# A nanobody interface on a DUF1905 protein

The target is a DUF1905 domain-containing protein from Burkholderiaceae.

Target sequence: MKRIYTYKGFEIAVELEPVWEASGNITLLPPRGFIAVVHIRTAGATRLMIAPIRLTADNQQPFATEAAALMAGFSAGQRVVDDTLVQ

Starting nanobody, numbered sequentially along the chain: EVQLVESGGGLVQPGGSLRLSCAASGSIYRIYYQAWYRQAPGKGRELVAGILDGRVKMYADSVKGRFTISRDNAKNTLYLQMNSLRPEDTAVYYCAFRAKDGPSDKPTLYWGQGTLVTVSS

A model of the two together, with the target as the first chain:
Amino acid sequence: MKRIYTYKGFEIAVELEPVWEASGNITLLPPRGFIAVVHIRTAGATRLMIAPIRLTADNQQPFATEAAALMAGFSAGQRVVDDTLVQ
Amino acid sequence: EVQLVESGGGLVQPGGSLRLSCAASGSIYRIYYQAWYRQAPGKGRELVAGILDGRVKMYADSVKGRFTISRDNAKNTLYLQMNSLRPEDTAVYYCAFRAKDGPSDKPTLYWGQGTLVTVSS
């Protein structure tokens, strides 16, 4: 899953990586959780402004829901924009 | 006013480890965000790792699995454990806190002076 947010002339793309249960041949189980991966670029540009950022929840666990992962990813993207890309 | 002082930088061989520390002093009412950034010569400052609201950890993809951010709330100290260091990790490392000095102050972003990490044979 991927969501794109616009913030202060930047696009903050939050992509979710599902974390699966222990492997095997079965993919019928729902994901154990989600890692948020954040990409930031100037709106309309194709080049990334920074290296991708990976987020986890408390105790380095994946986020329990897609919504939690997306909200965390957007918040992290806003912080990076505010701290390094906008004066 | 908050002051941040980094320490623990130095020269290390590829594959080695370093632990950076960032000690905060001064009046701190609330911390919203703590992070390590780095800046290599001729490049912009980039996020390495961060902690949002004391709970959500984030890492640049380039350091995933090698670096671990942590903090000691009792000492207002932020740490970066850097393992499996590579020459491309060579940079000045800065800590940053977004914090309030008091209950009616606006959150302000504070930066440390930086500590140099050199990864070379």

All structures and binding effects described here are computed, not measured.

## CDR2 and the neighboring loops

The first variant makes the swap R55→Y in the binder's CDR2, where arginine only grazes target A57 and D58. It is predicted to boost binding and becomes the template, the design on which further swaps are made. Tyrosine rests against both residues, so its ring probably fits this end of the target strand better than a flexible charged chain.

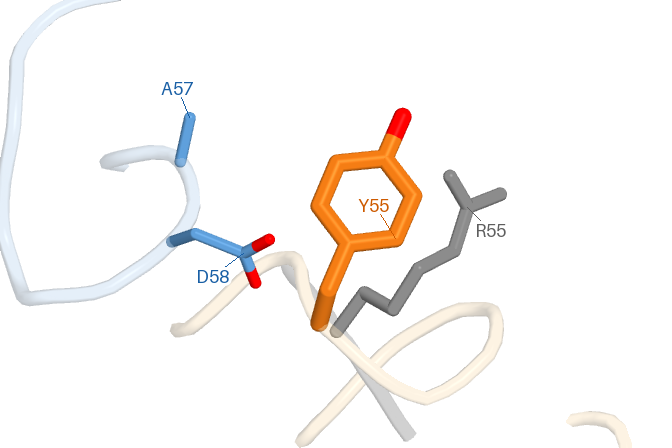
R55→Y beside target A57 and D58, with the old side chain gray, the new one orange and target residues blue. Dashes in these pictures mark polar contacts in a single prediction; a bond that most other predictions lack is treated as absent in the text.

Y33→L in CDR1 and L109→S in CDR3 replace side chains that touch target R79 and D83, respectively. The variant ranks far lower than the template. No reliable bound arrangement emerges, so contacts cannot explain the result.

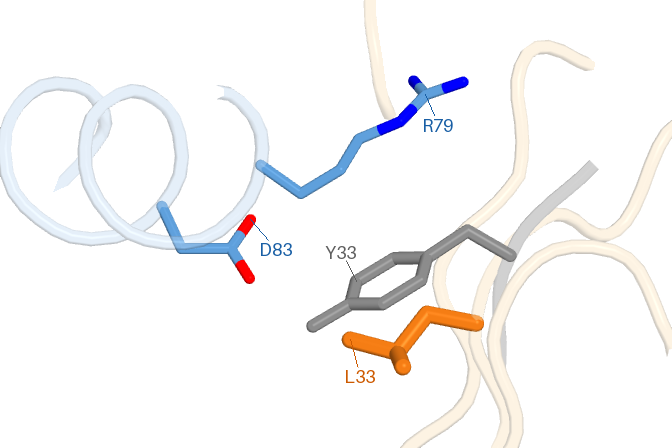
Y33→L with target R79 and D83.

V56→H and Y59→W both alter CDR2, where valine touches target L55, F63 and A72, and tyrosine shares a backbone hydrogen bond with target R54. The pair is predicted to be neutral and is not adopted. Histidine retains only F63, while tryptophan keeps the backbone bond and lies against target R54, L55 and T56. Gains and losses may cancel.

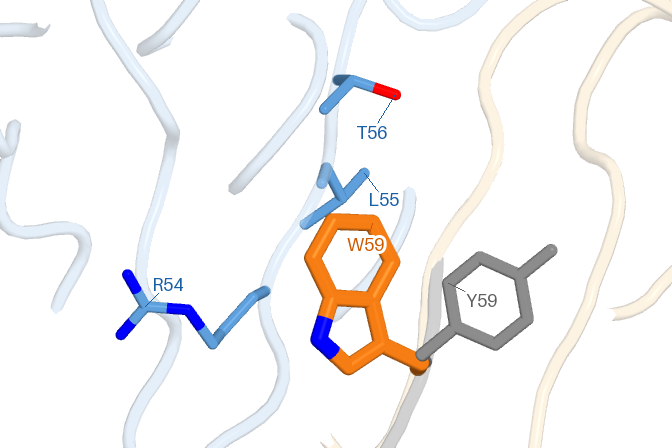
Y59→W with target R54, L55 and T56.

Y33→W and L109→P change the binder's contacts with R79 and D83 on the target helix. This variant is expected to enhance affinity greatly and becomes the template. Tryptophan covers target R79 and V80 and hydrogen-bonds to D83, while proline meets target V86. An indole offers both a broad face and an NH donor, which plausibly suits this partly charged surface, though the two swaps share the credit here.

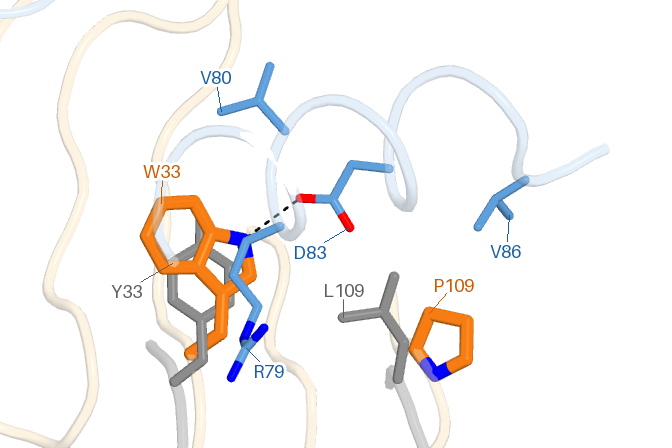
Y33→W and L109→P with target R79, V80, D83 and V86.

## Around the target helix

L52→S and Y55→G trim two CDR2 residues, the leucine lying against target S75 and R79 and the tyrosine against target D58. Predicted binding diminishes sharply. The binder shifts, with serine only brushing S75 and glycine only brushing D58, and binder D61 loses its backbone bond to target P52. The smaller residues probably leave the loop poorly supported.

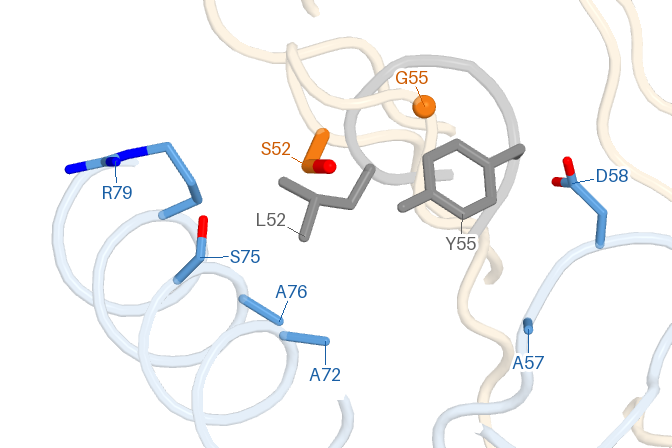
L52→S and Y55→G with target A57, D58, S75 and R79.

L52→F replaces the same leucine at target S75 and R79, while Y59→H alters the backbone partner of target R54. The combination ranks lower. Histidine preserves the bond, and phenylalanine adds target L55, A72 and A76 to leucine's contacts, but binder V56 parts from L55. The ring may crowd its neighbors, although histidine could also contribute.

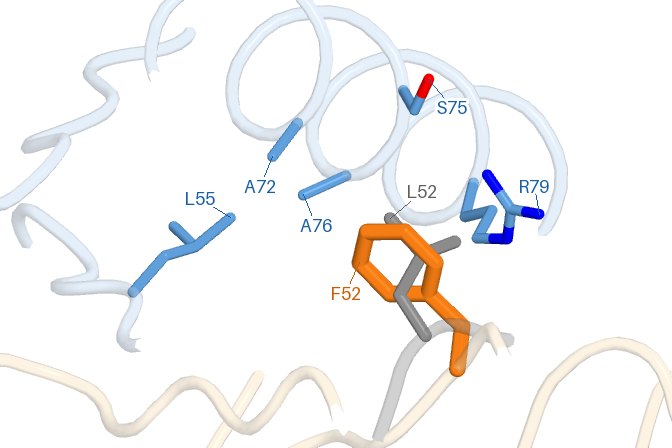
L52→F with target L55, A72, S75, A76 and R79.

W33→M replaces the indole at target R79, V80 and D83, and M58→V shortens a CDR2 side chain spanning target I53, L55 and A76. Together they are predicted to be strongly deleterious. The binder cannot be placed with confidence, leaving the structural cause unresolved.

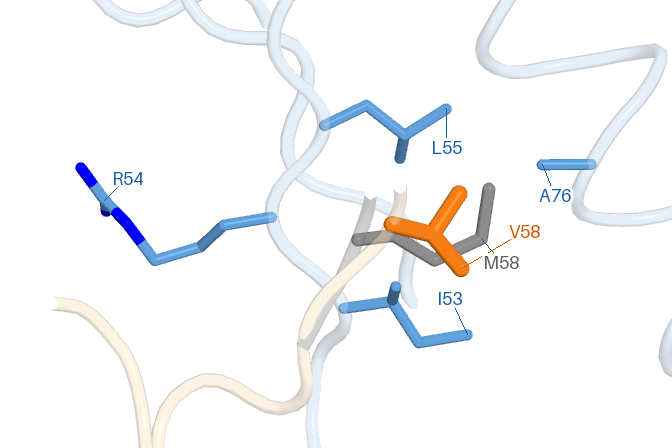
M58→V with target I53, R54, L55 and A76.

L52→I moves the branch point of the side chain facing target S75 and R79. The swap is expected to reduce affinity markedly. Isoleucine keeps both contacts and adds target A76, but binder V56 loses target L55 and binder P109 loses target V86. Branching next to the backbone may disturb how the binder sits, even with size and hydrophobicity unchanged.

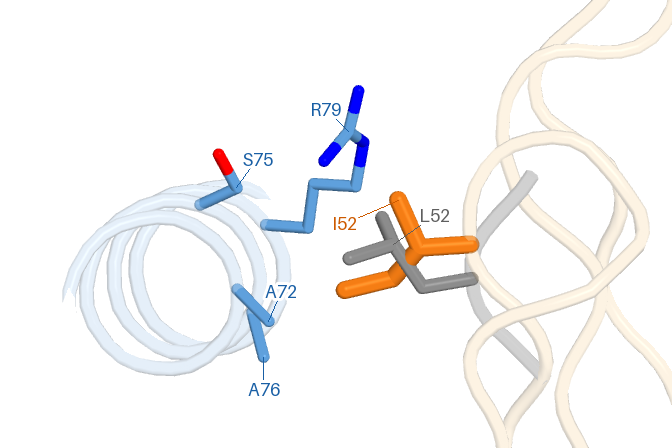
L52→I with target A72, S75, A76 and R79.

W33→T acts alone on the residue that covers target R79 and V80 and bonds to D83. This variant ranks far lower. Of the three, threonine reaches only R79, suggesting that its hydroxyl sits on too short a side chain to replace the indole donor.

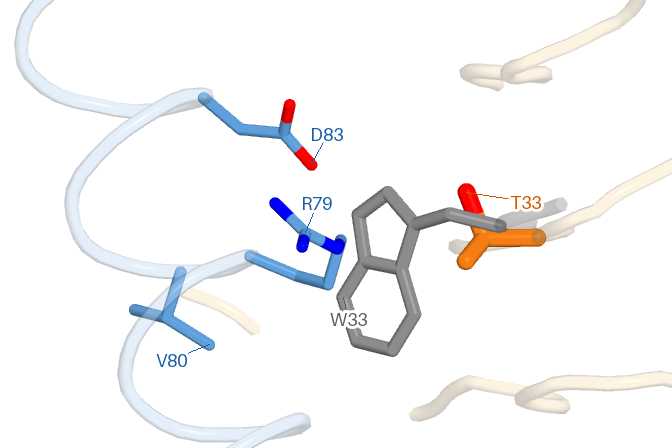
W33→T with target R79, V80 and D83.

In CDR3, R98→K exchanges an arginine that forms a salt bridge with target D83. The prediction is a steep reduction in affinity. Lysine pairs with target D82 instead, and the binder's V56 and P109 lose target L55 and V86. Positive charge alone seems insufficient, perhaps because arginine's longer reach and flat guanidinium group suit D83.

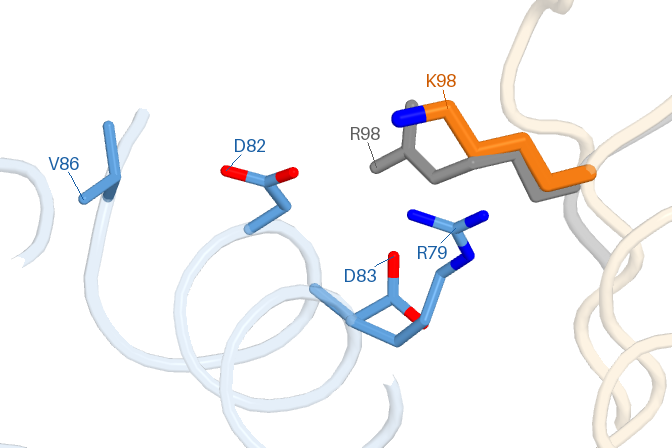
R98→K with target R79, D82, D83 and V86.

## CDR2 between strand and helix

Y55→G, now by itself, removes the ring resting on target D58. It is predicted to diminish binding. Glycine makes no lasting contact, the binder shifts, and its V56 leaves target L55 and F63. The ring probably helps seat a loop that glycine makes more flexible.

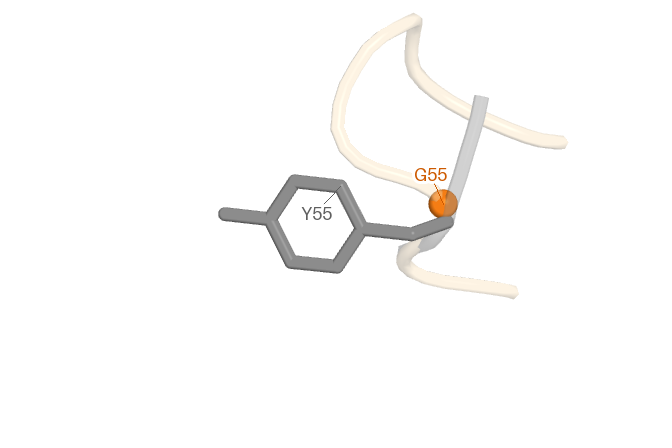
Y55→G, with the old binder overlaid on the new pose and no target residue near enough to draw.

L52→E puts a negative charge where leucine meets target S75 and R79. It ranks far lower than the template. Glutamate keeps S75 and forms a salt bridge with R79, while binder V56 and K64 lose target L55 and R54. The ion pair may not repay the cost of stripping water from a carboxylate and giving up leucine's fit.

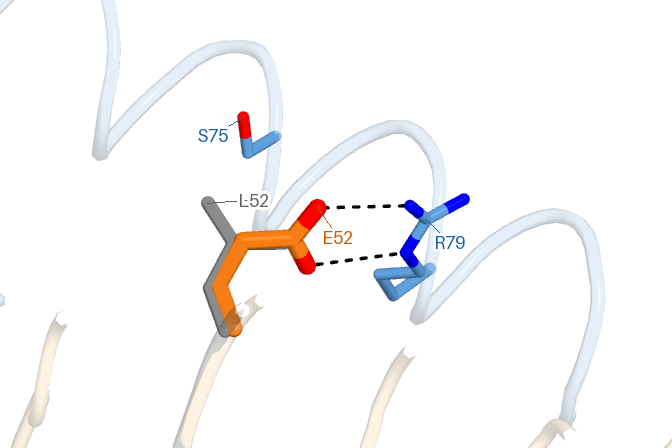
L52→E with target S75 and R79, the old binder overlaid on the new pose.

K57→Q changes the backbone partner of target T56, and M58→F replaces the methionine touching target I53, L55 and A76. The predicted effect is strongly deleterious. The backbone bond survives, but phenylalanine holds only I53 and L55, and binder L52 loses target R79. A rigid ring may bridge strand and helix less well than methionine, though neither swap is tested alone.

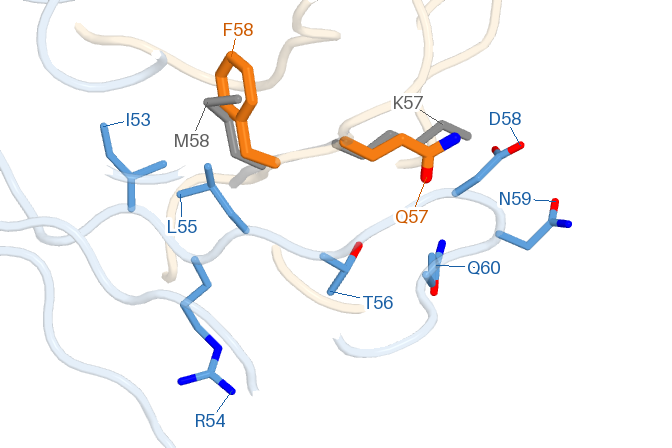
K57→Q and M58→F with target I53, R54, L55, T56 and D58.

G54→D alters a CDR2 residue with no persistent target contact, and K57→F replaces the lysine whose backbone bonds to target T56. The variant is predicted to be beneficial and becomes the template. Phenylalanine keeps the bond and leans on target D58, while binder Y55 trades packing against D58 for a backbone bond to it. Aspartate makes no stable contact, so the ring is the more visible explanation, but an effect of aspartate on loop shape remains possible.

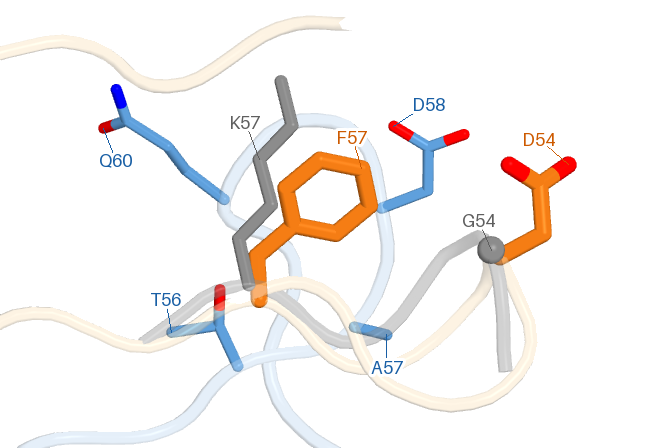
G54→D and K57→F with target T56, A57, D58 and Q60.

## Charged helix residues and the strand edge

W33→E replaces the indole at target R79, V80 and D83. With it comes R98→K, at an arginine that now touches target D82 as well as pairing with D83. Affinity is expected to be greatly reduced. Glutamate forms a salt bridge with R79 but sits near the like-charged D83, and lysine merely skims R79. Losing both bonds to D83 is a likely cause.

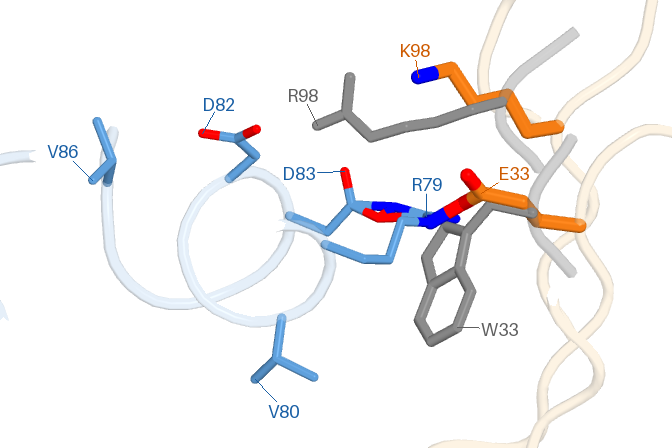
W33→E and R98→K with target R79, V80, D82, D83 and V86.

F57→S removes the ring on target D58 from the residue whose backbone pairs with target T56. The variant ranks lower. Serine keeps that bond and adds another to T56, but gives up D58. Aromatic packing appears to be worth more here than an extra polar link.

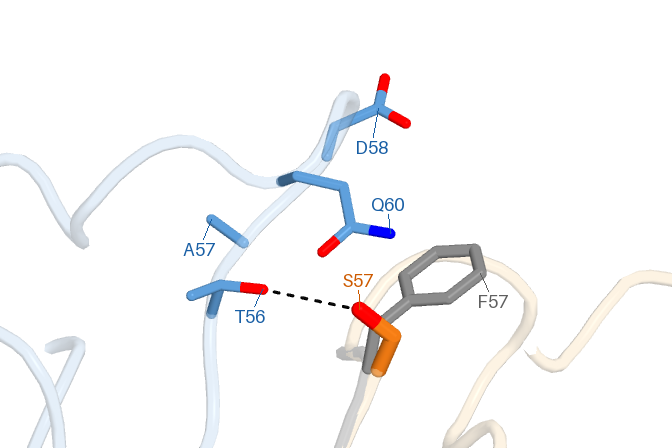
F57→S with target T56, A57, D58 and Q60.

W33→V places a small hydrophobic residue where the indole meets target R79, V80 and D83. This is predicted to diminish binding severely. Valine touches only R79, and binder Y37 also loses its hydrogen bond to D83. As with threonine, the side chain seems too short to span the site.

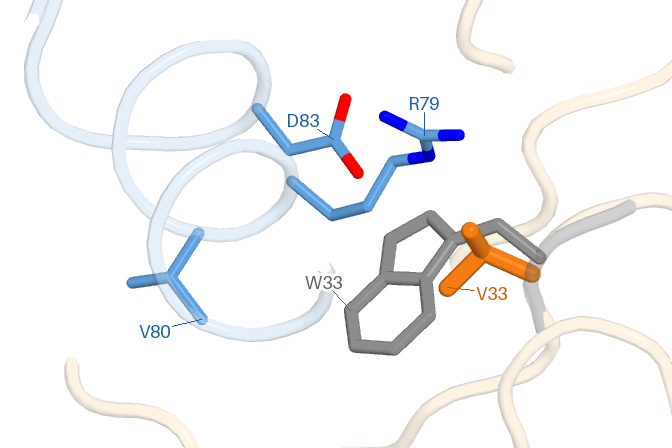
W33→V with target R79, V80 and D83.

Y59→Q changes the backbone partner of target R54, and R98→K replaces the arginine at target D82 and D83. The pair ranks far lower. Glutamine preserves the backbone bond, but lysine engages neither aspartate and remains near the positive target R79. Since R98→K alone was strongly deleterious in the earlier prediction, it probably accounts for much of the loss.

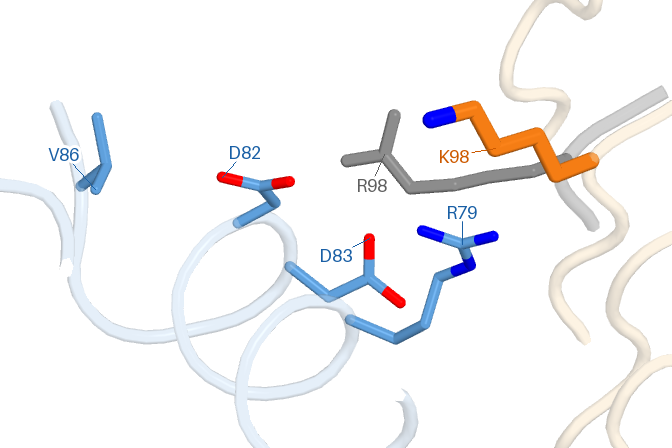
R98→K with target R79, D82, D83 and V86.

## The whole interface

The best design carries Y33→W, G54→D, R55→Y, K57→F and L109→P. It ranks far higher than the starting nanobody, and its interface is modelled with confidence.

Final sequence: EVQLVESGGGLVQPGGSLRLSCAASGSIYRIYWQAWYRQAPGKGRELVAGILDDYVFMYADSVKGRFTISRDNAKNTLYLQMNSLRPEDTAVYYCAFRAKDGPSDKPTPYWGQGTLVTVSS

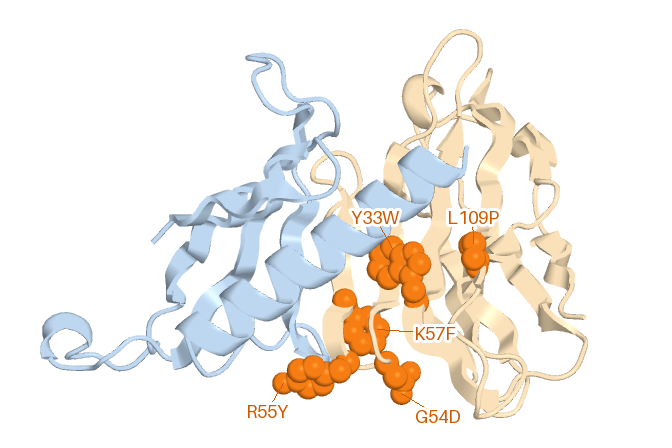
The final complex, with the target pale blue, the binder pale orange and side chains that differ from the start as orange spheres.

On the target helix, the predictions favor tryptophan at binder position 33, covering target R79 and V80, and arginine at 98. Together with binder Y37, both bond to target D83. Leucine is preferred at binder position 52, where every variant with a replacement ranks lower. Binder P109 reaches target V86, and binder M58 links helix and strand, though neither is tested alone.

Along the target strand, the predictions favor aromatic residues at binder positions 55 and 57 near target A57 and D58, with backbone bonds from binder 55, 57, 59 and 61 aligning the chains. They argue against small or acidic residues at binder 33, lysine at 98, and stripping the rings from 55 or 57. An added salt bridge or hydrogen bond does not ensure better predicted binding when the surrounding fit is lost.